Scientist: The target is an EthD family reductase from Sulfobacillus, possibly just one domain: MVSLFALYRRPADEAAFLDYYRNHHVPLARTMPGLLSLEWGHPSALAPGESAEWYIVAEMRFANRAAMDAALASSEGRAALRDVQQFAGNLVTMRVVNWE

The starting 93-residue minibinder is: NNFFSKKDIEAYQLLRFKIKNALQFYKDGEISLKDLLALIRILLAEFKKELDKDTARKLLKILIKDAFEYMKKEGFSDEDIKIIIKEMKKMLQ

Where do they meet?

Colleague: The binder's second helix lies across the target's helical Ala16, Phe17, Tyr20 and Phe87, reaching loop residues Ala12, Asp13 and Asn90. Its first helix meets the target's Gln86, and the connecting loop meets His24. Every structure and outcome here is predicted, and none is measured.

Scientist: In the binder's first helix, Ala22 grazes the target's Gln86, and Phe25 its Arg82. Would A22F with F25L be an upgrade?

Colleague: No, a large predicted downgrade. Phe22 packs against Gln86, but binder residues Lys18, Ile31 and Leu39 lose contacts. The ring may displace them.

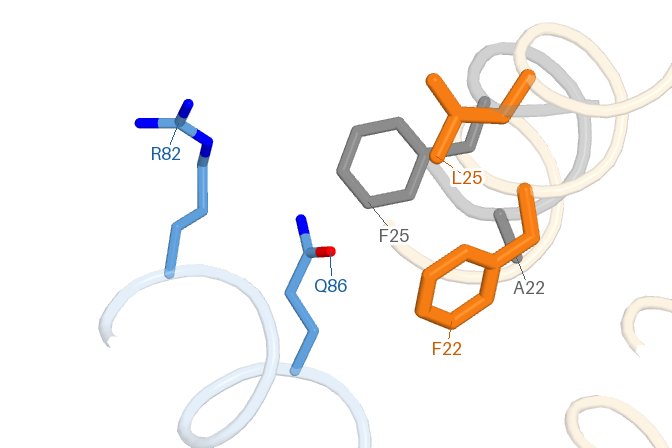
A22F and F25L near Arg82 and Gln86, with old side chains gray, new ones orange and target residues blue. Only one of the repeated predictions is pictured each time, with dashes for its possible hydrogen bonds; the text follows the consensus of the predictions, so the two can differ.

Scientist: First-helix Lys18 packs and hydrogen-bonds with the target's Gln86. Second-helix Leu39 touches its Tyr20, Gln86 and Phe87. Which way would K18F with L39F move binding?

Colleague: Sharply downward, in the prediction. No reliable binding arrangement emerges. Either ring might be too bulky.

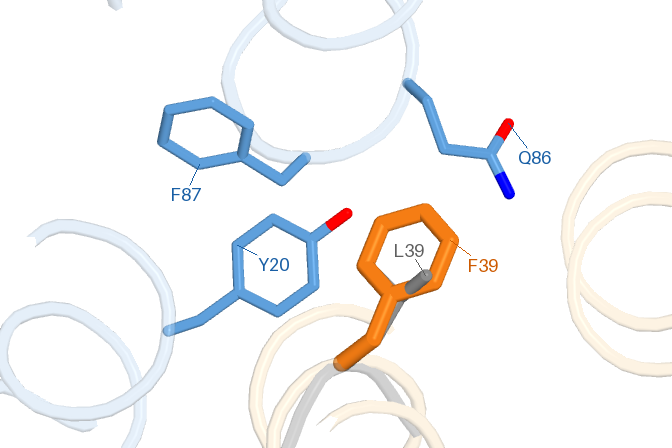
L39F overlaid on the earlier pose, near Tyr20, Gln86 and Phe87.

Scientist: How does K18E with A45S compare? Lys18 holds the target's Gln86, and second-helix Ala45 touches its Ala12 and Asp13.

Colleague: It is predicted to bind far more weakly, with no dependable pose. Reversing a charge or adding a hydroxyl could be responsible.

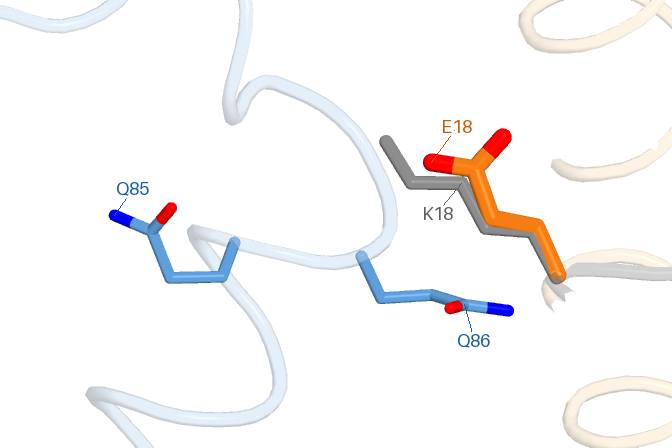
K18E overlaid on the earlier pose, near Gln85 and Gln86.

Scientist: First-helix Asn21 and Ala22 only brush the target's Gln86. Does N21T with A22V weaken binding?

Colleague: Yes, greatly, by prediction. Val22 packs against Gln86 while the binder's Leu39 loses it, despite gains elsewhere. Again, bulk at 22 may intrude.

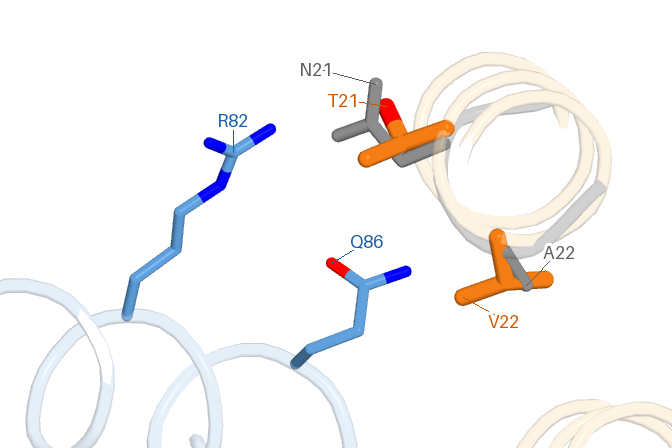
N21T and A22V near Arg82 and Gln86.

Scientist: Loop residue Glu30 skims the target's His24 and Arg82, and second-helix Lys34 its Asn23. Should I prioritize E30D with K34E?

Colleague: No, predicted binding falls steeply. Asp30 grazes only His24, and Glu34 has no lasting partner. The target's acidic Asp19 may repel it.

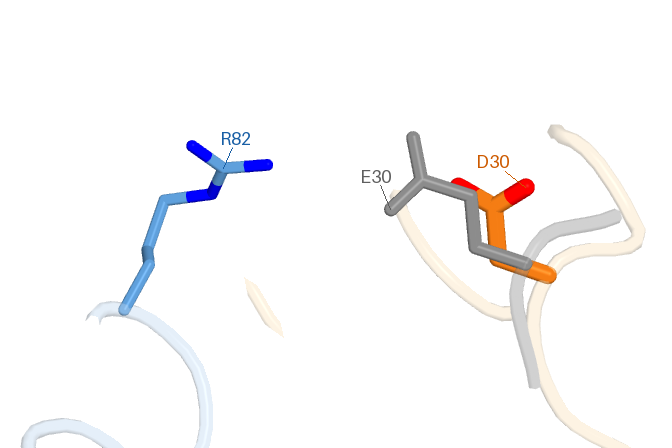
E30D near Arg82.

Scientist: Suppose E30L replaces that lightly touching glutamate, and L39Q the leucine against the target's Tyr20, Gln86 and Phe87. An upgrade?

Colleague: No, a major predicted downgrade, with no settled pose. A polar amide may suit those aromatic rings poorly.

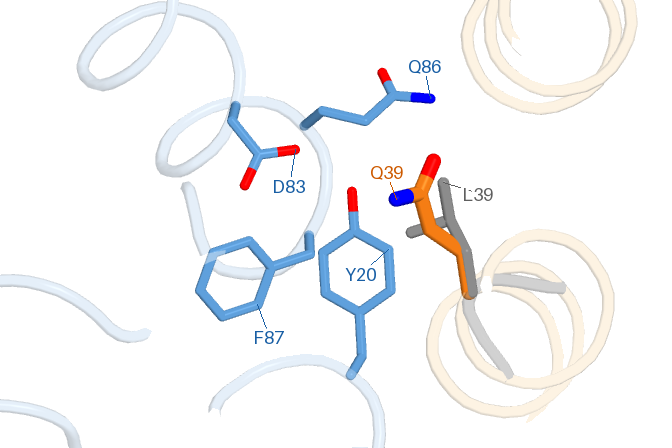
L39Q overlaid on the earlier pose, near Tyr20, Asp83, Gln86 and Phe87.

Scientist: In the second helix, Arg41 salt-bridges the target's Asp13 and touches Ala16, while Leu43 grazes Gln86. Where do R41D and L43A take binding?

Colleague: Far downward, as modelled, and the placement is uncertain. Asp41 would probably repel Asp13, though losing the leucine could also destabilize the binder.

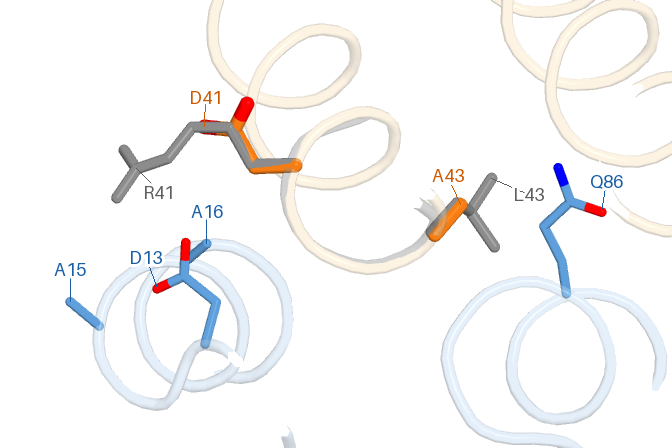
R41D and L43A overlaid on the earlier pose, near Asp13, Ala15, Ala16 and Gln86.

Scientist: Asn21 brushes the target's Gln86, and second-helix Asp35 rests on its Tyr20. Describe the mutant with N21G and D35E.

Colleague: Its predicted binding is much weaker. Glu35 keeps Tyr20 and adds packing and a hydrogen bond with His24, so contacts don't explain this. Glycine may loosen the helix.

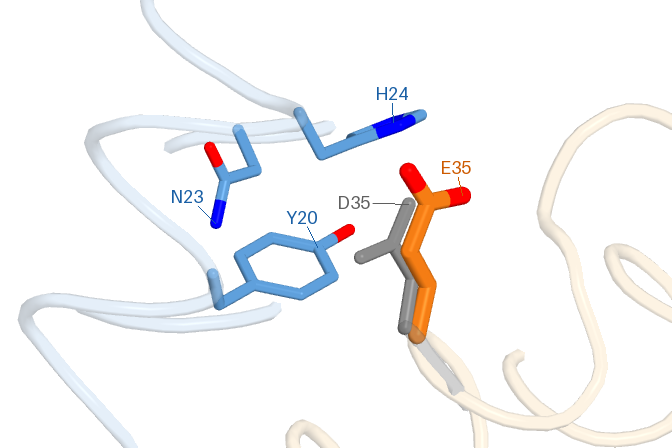
D35E near Tyr20, Asn23 and His24.

Scientist: Lys18 and Leu39 share the target's Gln86, with Leu39 also on Tyr20 and Phe87. Does K18Y with L39E make a weaker binder?

Colleague: Yes, far weaker in the model, with no trustworthy pose. Burying a charge against aromatic rings is probably costly, though Tyr18 may contribute.

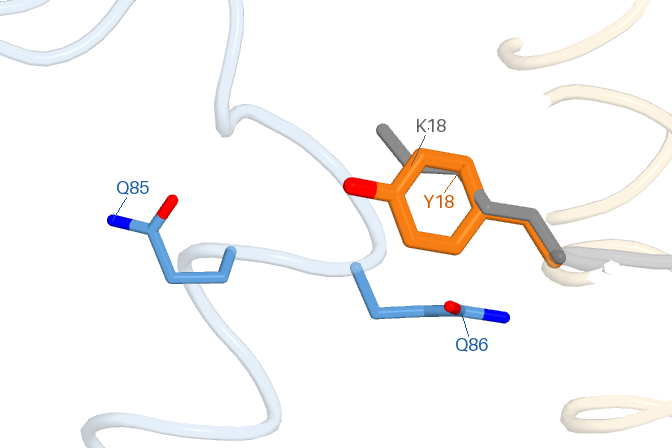
K18Y overlaid on the earlier pose, near Gln85 and Gln86.

Scientist: Loop residue Ile31 touches the target's His24, and Lys34 skims Asn23. Should I prioritize I31L with K34R?

Colleague: Yes, predicted binding rises, making this the best design so far. Leu31 covers both Tyr20 and His24, Arg34 salt-bridges the target's Asp19, and the binder's Asp35 gains His24. Better packing and charge pairing may both help.

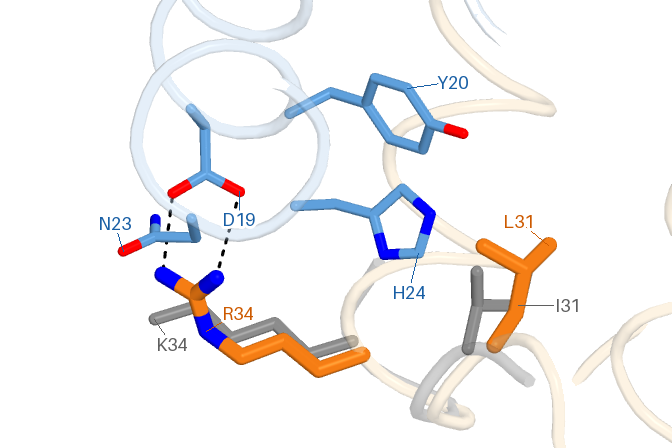
I31L and K34R near Asp19, Tyr20, Asn23 and His24.

Scientist: Building on that, would N21F with L43H be an upgrade? Both old residues just graze the target's Gln86.

Colleague: No, a large predicted downgrade. Both rings pack against Gln86, but the binder's Lys18 loses Gln86 and its hydrogen bond to the target's Gln85 backbone. Crowding seems likely.

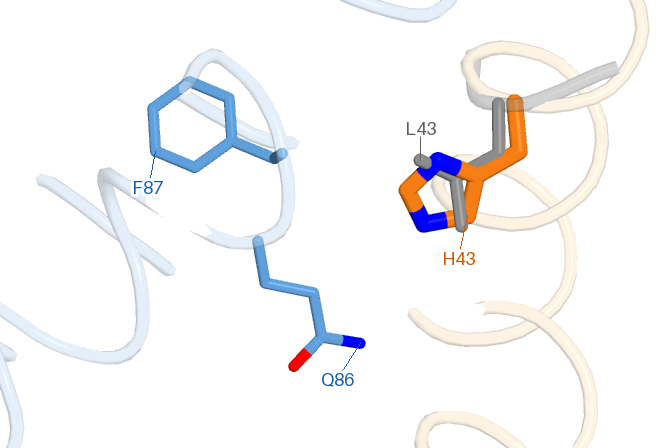
L43H near Gln86 and Phe87.

Scientist: Ala22 brushes the target's Gln86, and Arg34 pairs with its Asp19. Which way do A22G and R34H move binding?

Colleague: Upward, by prediction, so both stay in the best design so far. His34 packs and hydrogen-bonds with Asp19, while Gly22 still grazes Gln86. Glycine may leave more room, but neither change is isolated.

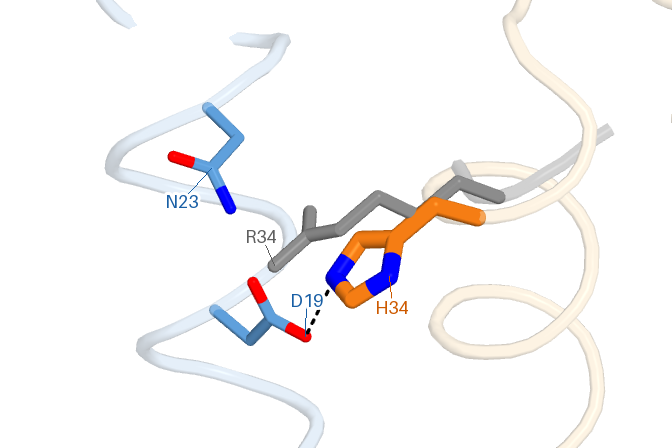
R34H near Asp19 and Asn23.

Scientist: His34 now holds the target's Asp19, and Leu39 its Tyr20, Gln86 and Phe87. How does H34R with L39Q compare?

Colleague: It is expected to bind far more weakly. Arg34 restores the salt bridge, and Gln39 hydrogen-bonds to Tyr20 and Gln86 but loses Phe87. Those bonds apparently cannot replace hydrophobic packing.

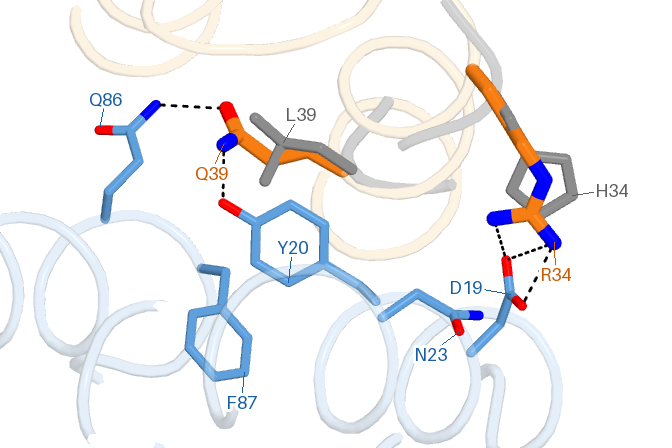
L39Q and H34R near Asp19, Tyr20, Asn23, Gln86 and Phe87.

Scientist: Glu30 skims the target's His24, and second-helix Ile42 nestles among its Ala16, Phe17, Tyr20 and Phe87. Does E30K with I42Y weaken binding?

Colleague: Yes, severely in the prediction, leaving no convincing pose. Tyrosine may overfill that hydrophobic patch.

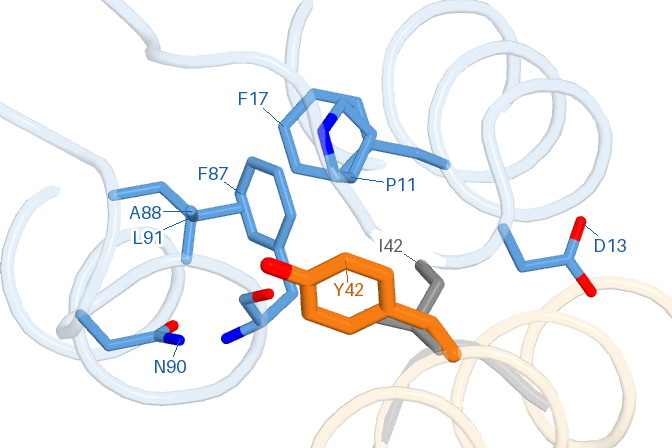
I42Y overlaid on the earlier pose, near Pro11, Asp13, Phe17, Phe87, Asn90 and Leu91.

Scientist: Asp35 touches the target's Tyr20 and His24, close to its like-charged Asp19. Leu39 spans Tyr20, Gln86 and Phe87. Should I prioritize D35F with L39A?

Colleague: No, predicted binding falls. Phe35 sheds the charge and adds the target's Asn23, but Ala39 reaches only Tyr20. The lost packing probably outweighs any gain.

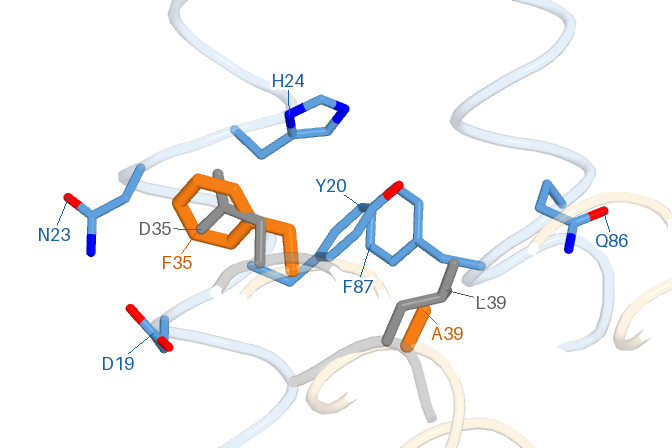
D35F and L39A near Asp19, Tyr20, Asn23, His24, Gln86 and Phe87.

Scientist: Suppose H34R replaces the histidine bonded to the target's Asp19, and D35S the aspartate on its Tyr20 and His24. An upgrade?

Colleague: Yes, a predicted upgrade, and the new best design so far. Arg34 salt-bridges Asp19, Ser35 keeps both ring contacts, and the binder's Arg41 regains its bridge to Asp13. Removing a negative charge beside Asp19 plausibly helps.

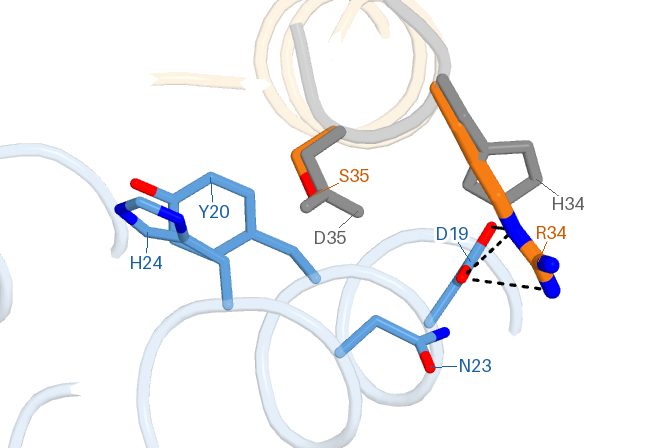
D35S and H34R near Asp19, Tyr20, Asn23 and His24.

Scientist: Asn21 grazes the target's Gln86, and Arg34 bridges to its Asp19. In what direction do N21T and R34K move binding?

Colleague: Downward, as computed. Thr21 packs against Gln86 and Lys34 keeps the bridge, so the contacts offer no clear cause.

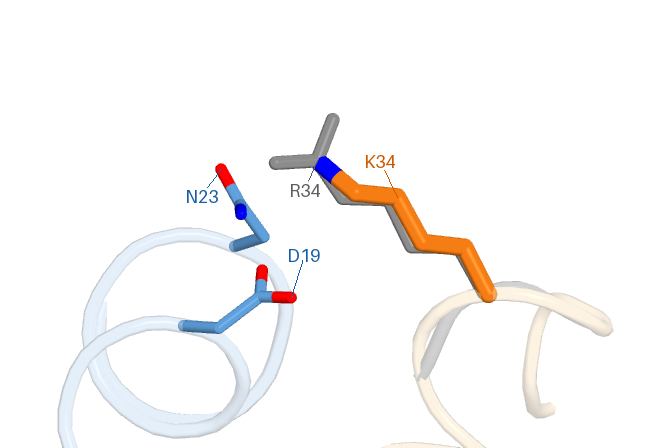
R34K near Asp19 and Asn23.

Scientist: Describe G22K with R34K, replacing the glycine brushing the target's Gln86 and the arginine paired with Asp19.

Colleague: Predicted binding is much weaker. Lys22 salt-bridges the target's Asp83 and packs against Gln86, but Lys34 merely skims Asp19 and Asn23. The binder's Lys18 loses both hydrogen bonds, and its Ala38 leaves Tyr20. Bulk at 22 may again shift the interface.

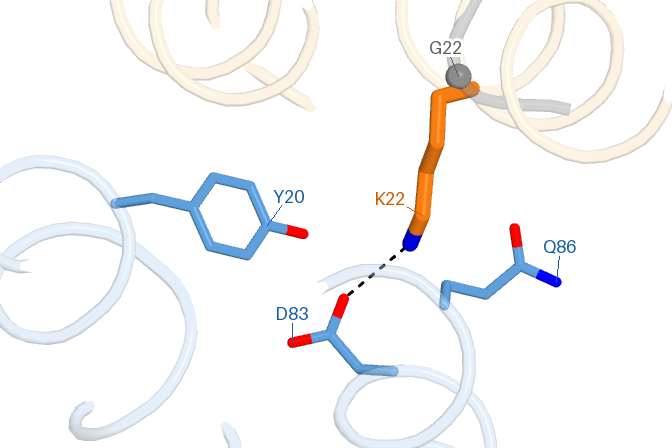
G22K near Tyr20, Asp83 and Gln86.

Scientist: Leu31 covers the target's Tyr20 and His24, and Ile42 its Ala16, Phe17, Tyr20 and Phe87. Does L31N with I42W make a weaker binder?

Colleague: Yes, far weaker by prediction, with no reliable pose. Asparagine gives up hydrophobic surface, and tryptophan may be too large.

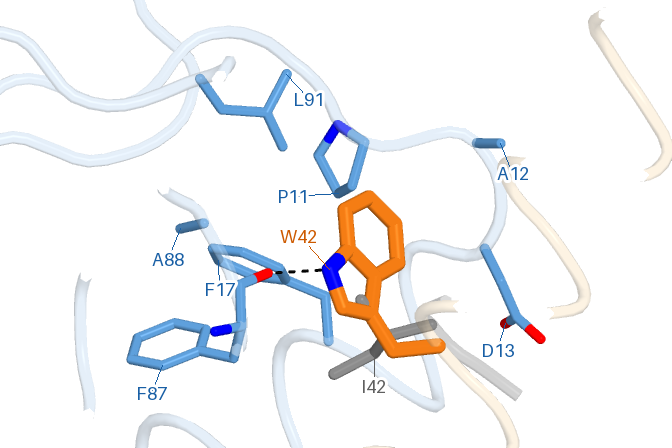
I42W overlaid on the earlier pose, near Pro11, Ala12, Asp13, Phe17, Phe87 and Leu91.

Scientist: Which design is best overall?

Colleague: The one carrying A22G, I31L, K34R and D35S, predicted to bind far better than the start, with a confidently modelled interface: NNFFSKKDIEAYQLLRFKIKNGLQFYKDGELSLRSLLALIRILLAEFKKELDKDTARKLLKILIKDAFEYMKKEGFSDEDIKIIIKEMKKMLQ

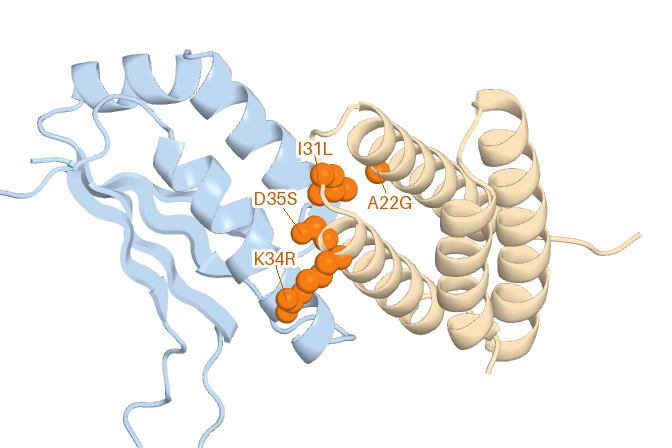
The final complex, with the target pale blue, the binder pale orange and changed side chains as orange spheres.

Scientist: So what does this target want?

Colleague: The predictions favor medium-sized aliphatic side chains on its aromatic patch: binder Leu31 on Tyr20 and His24, Leu39 on Tyr20 and Phe87, and Ile42 among Ala16, Phe17, Tyr20 and Phe87. Around these, they favor Arg34 and Arg41 facing the target's Asp19 and Asp13, a small neutral residue at 35, and very little bulk at 22. Keep the binder's Lys18 bonded to Gln85 and Gln86, and its Glu46 to Asn90 and the Ala12 backbone.

Since the changes come in pairs, individual blame is inferred. Still, the predictions argue against acids facing the target's aspartates, large rings at 39 or 42, polar or shortened side chains at 39, and extra contacts with Gln86 that displace existing ones.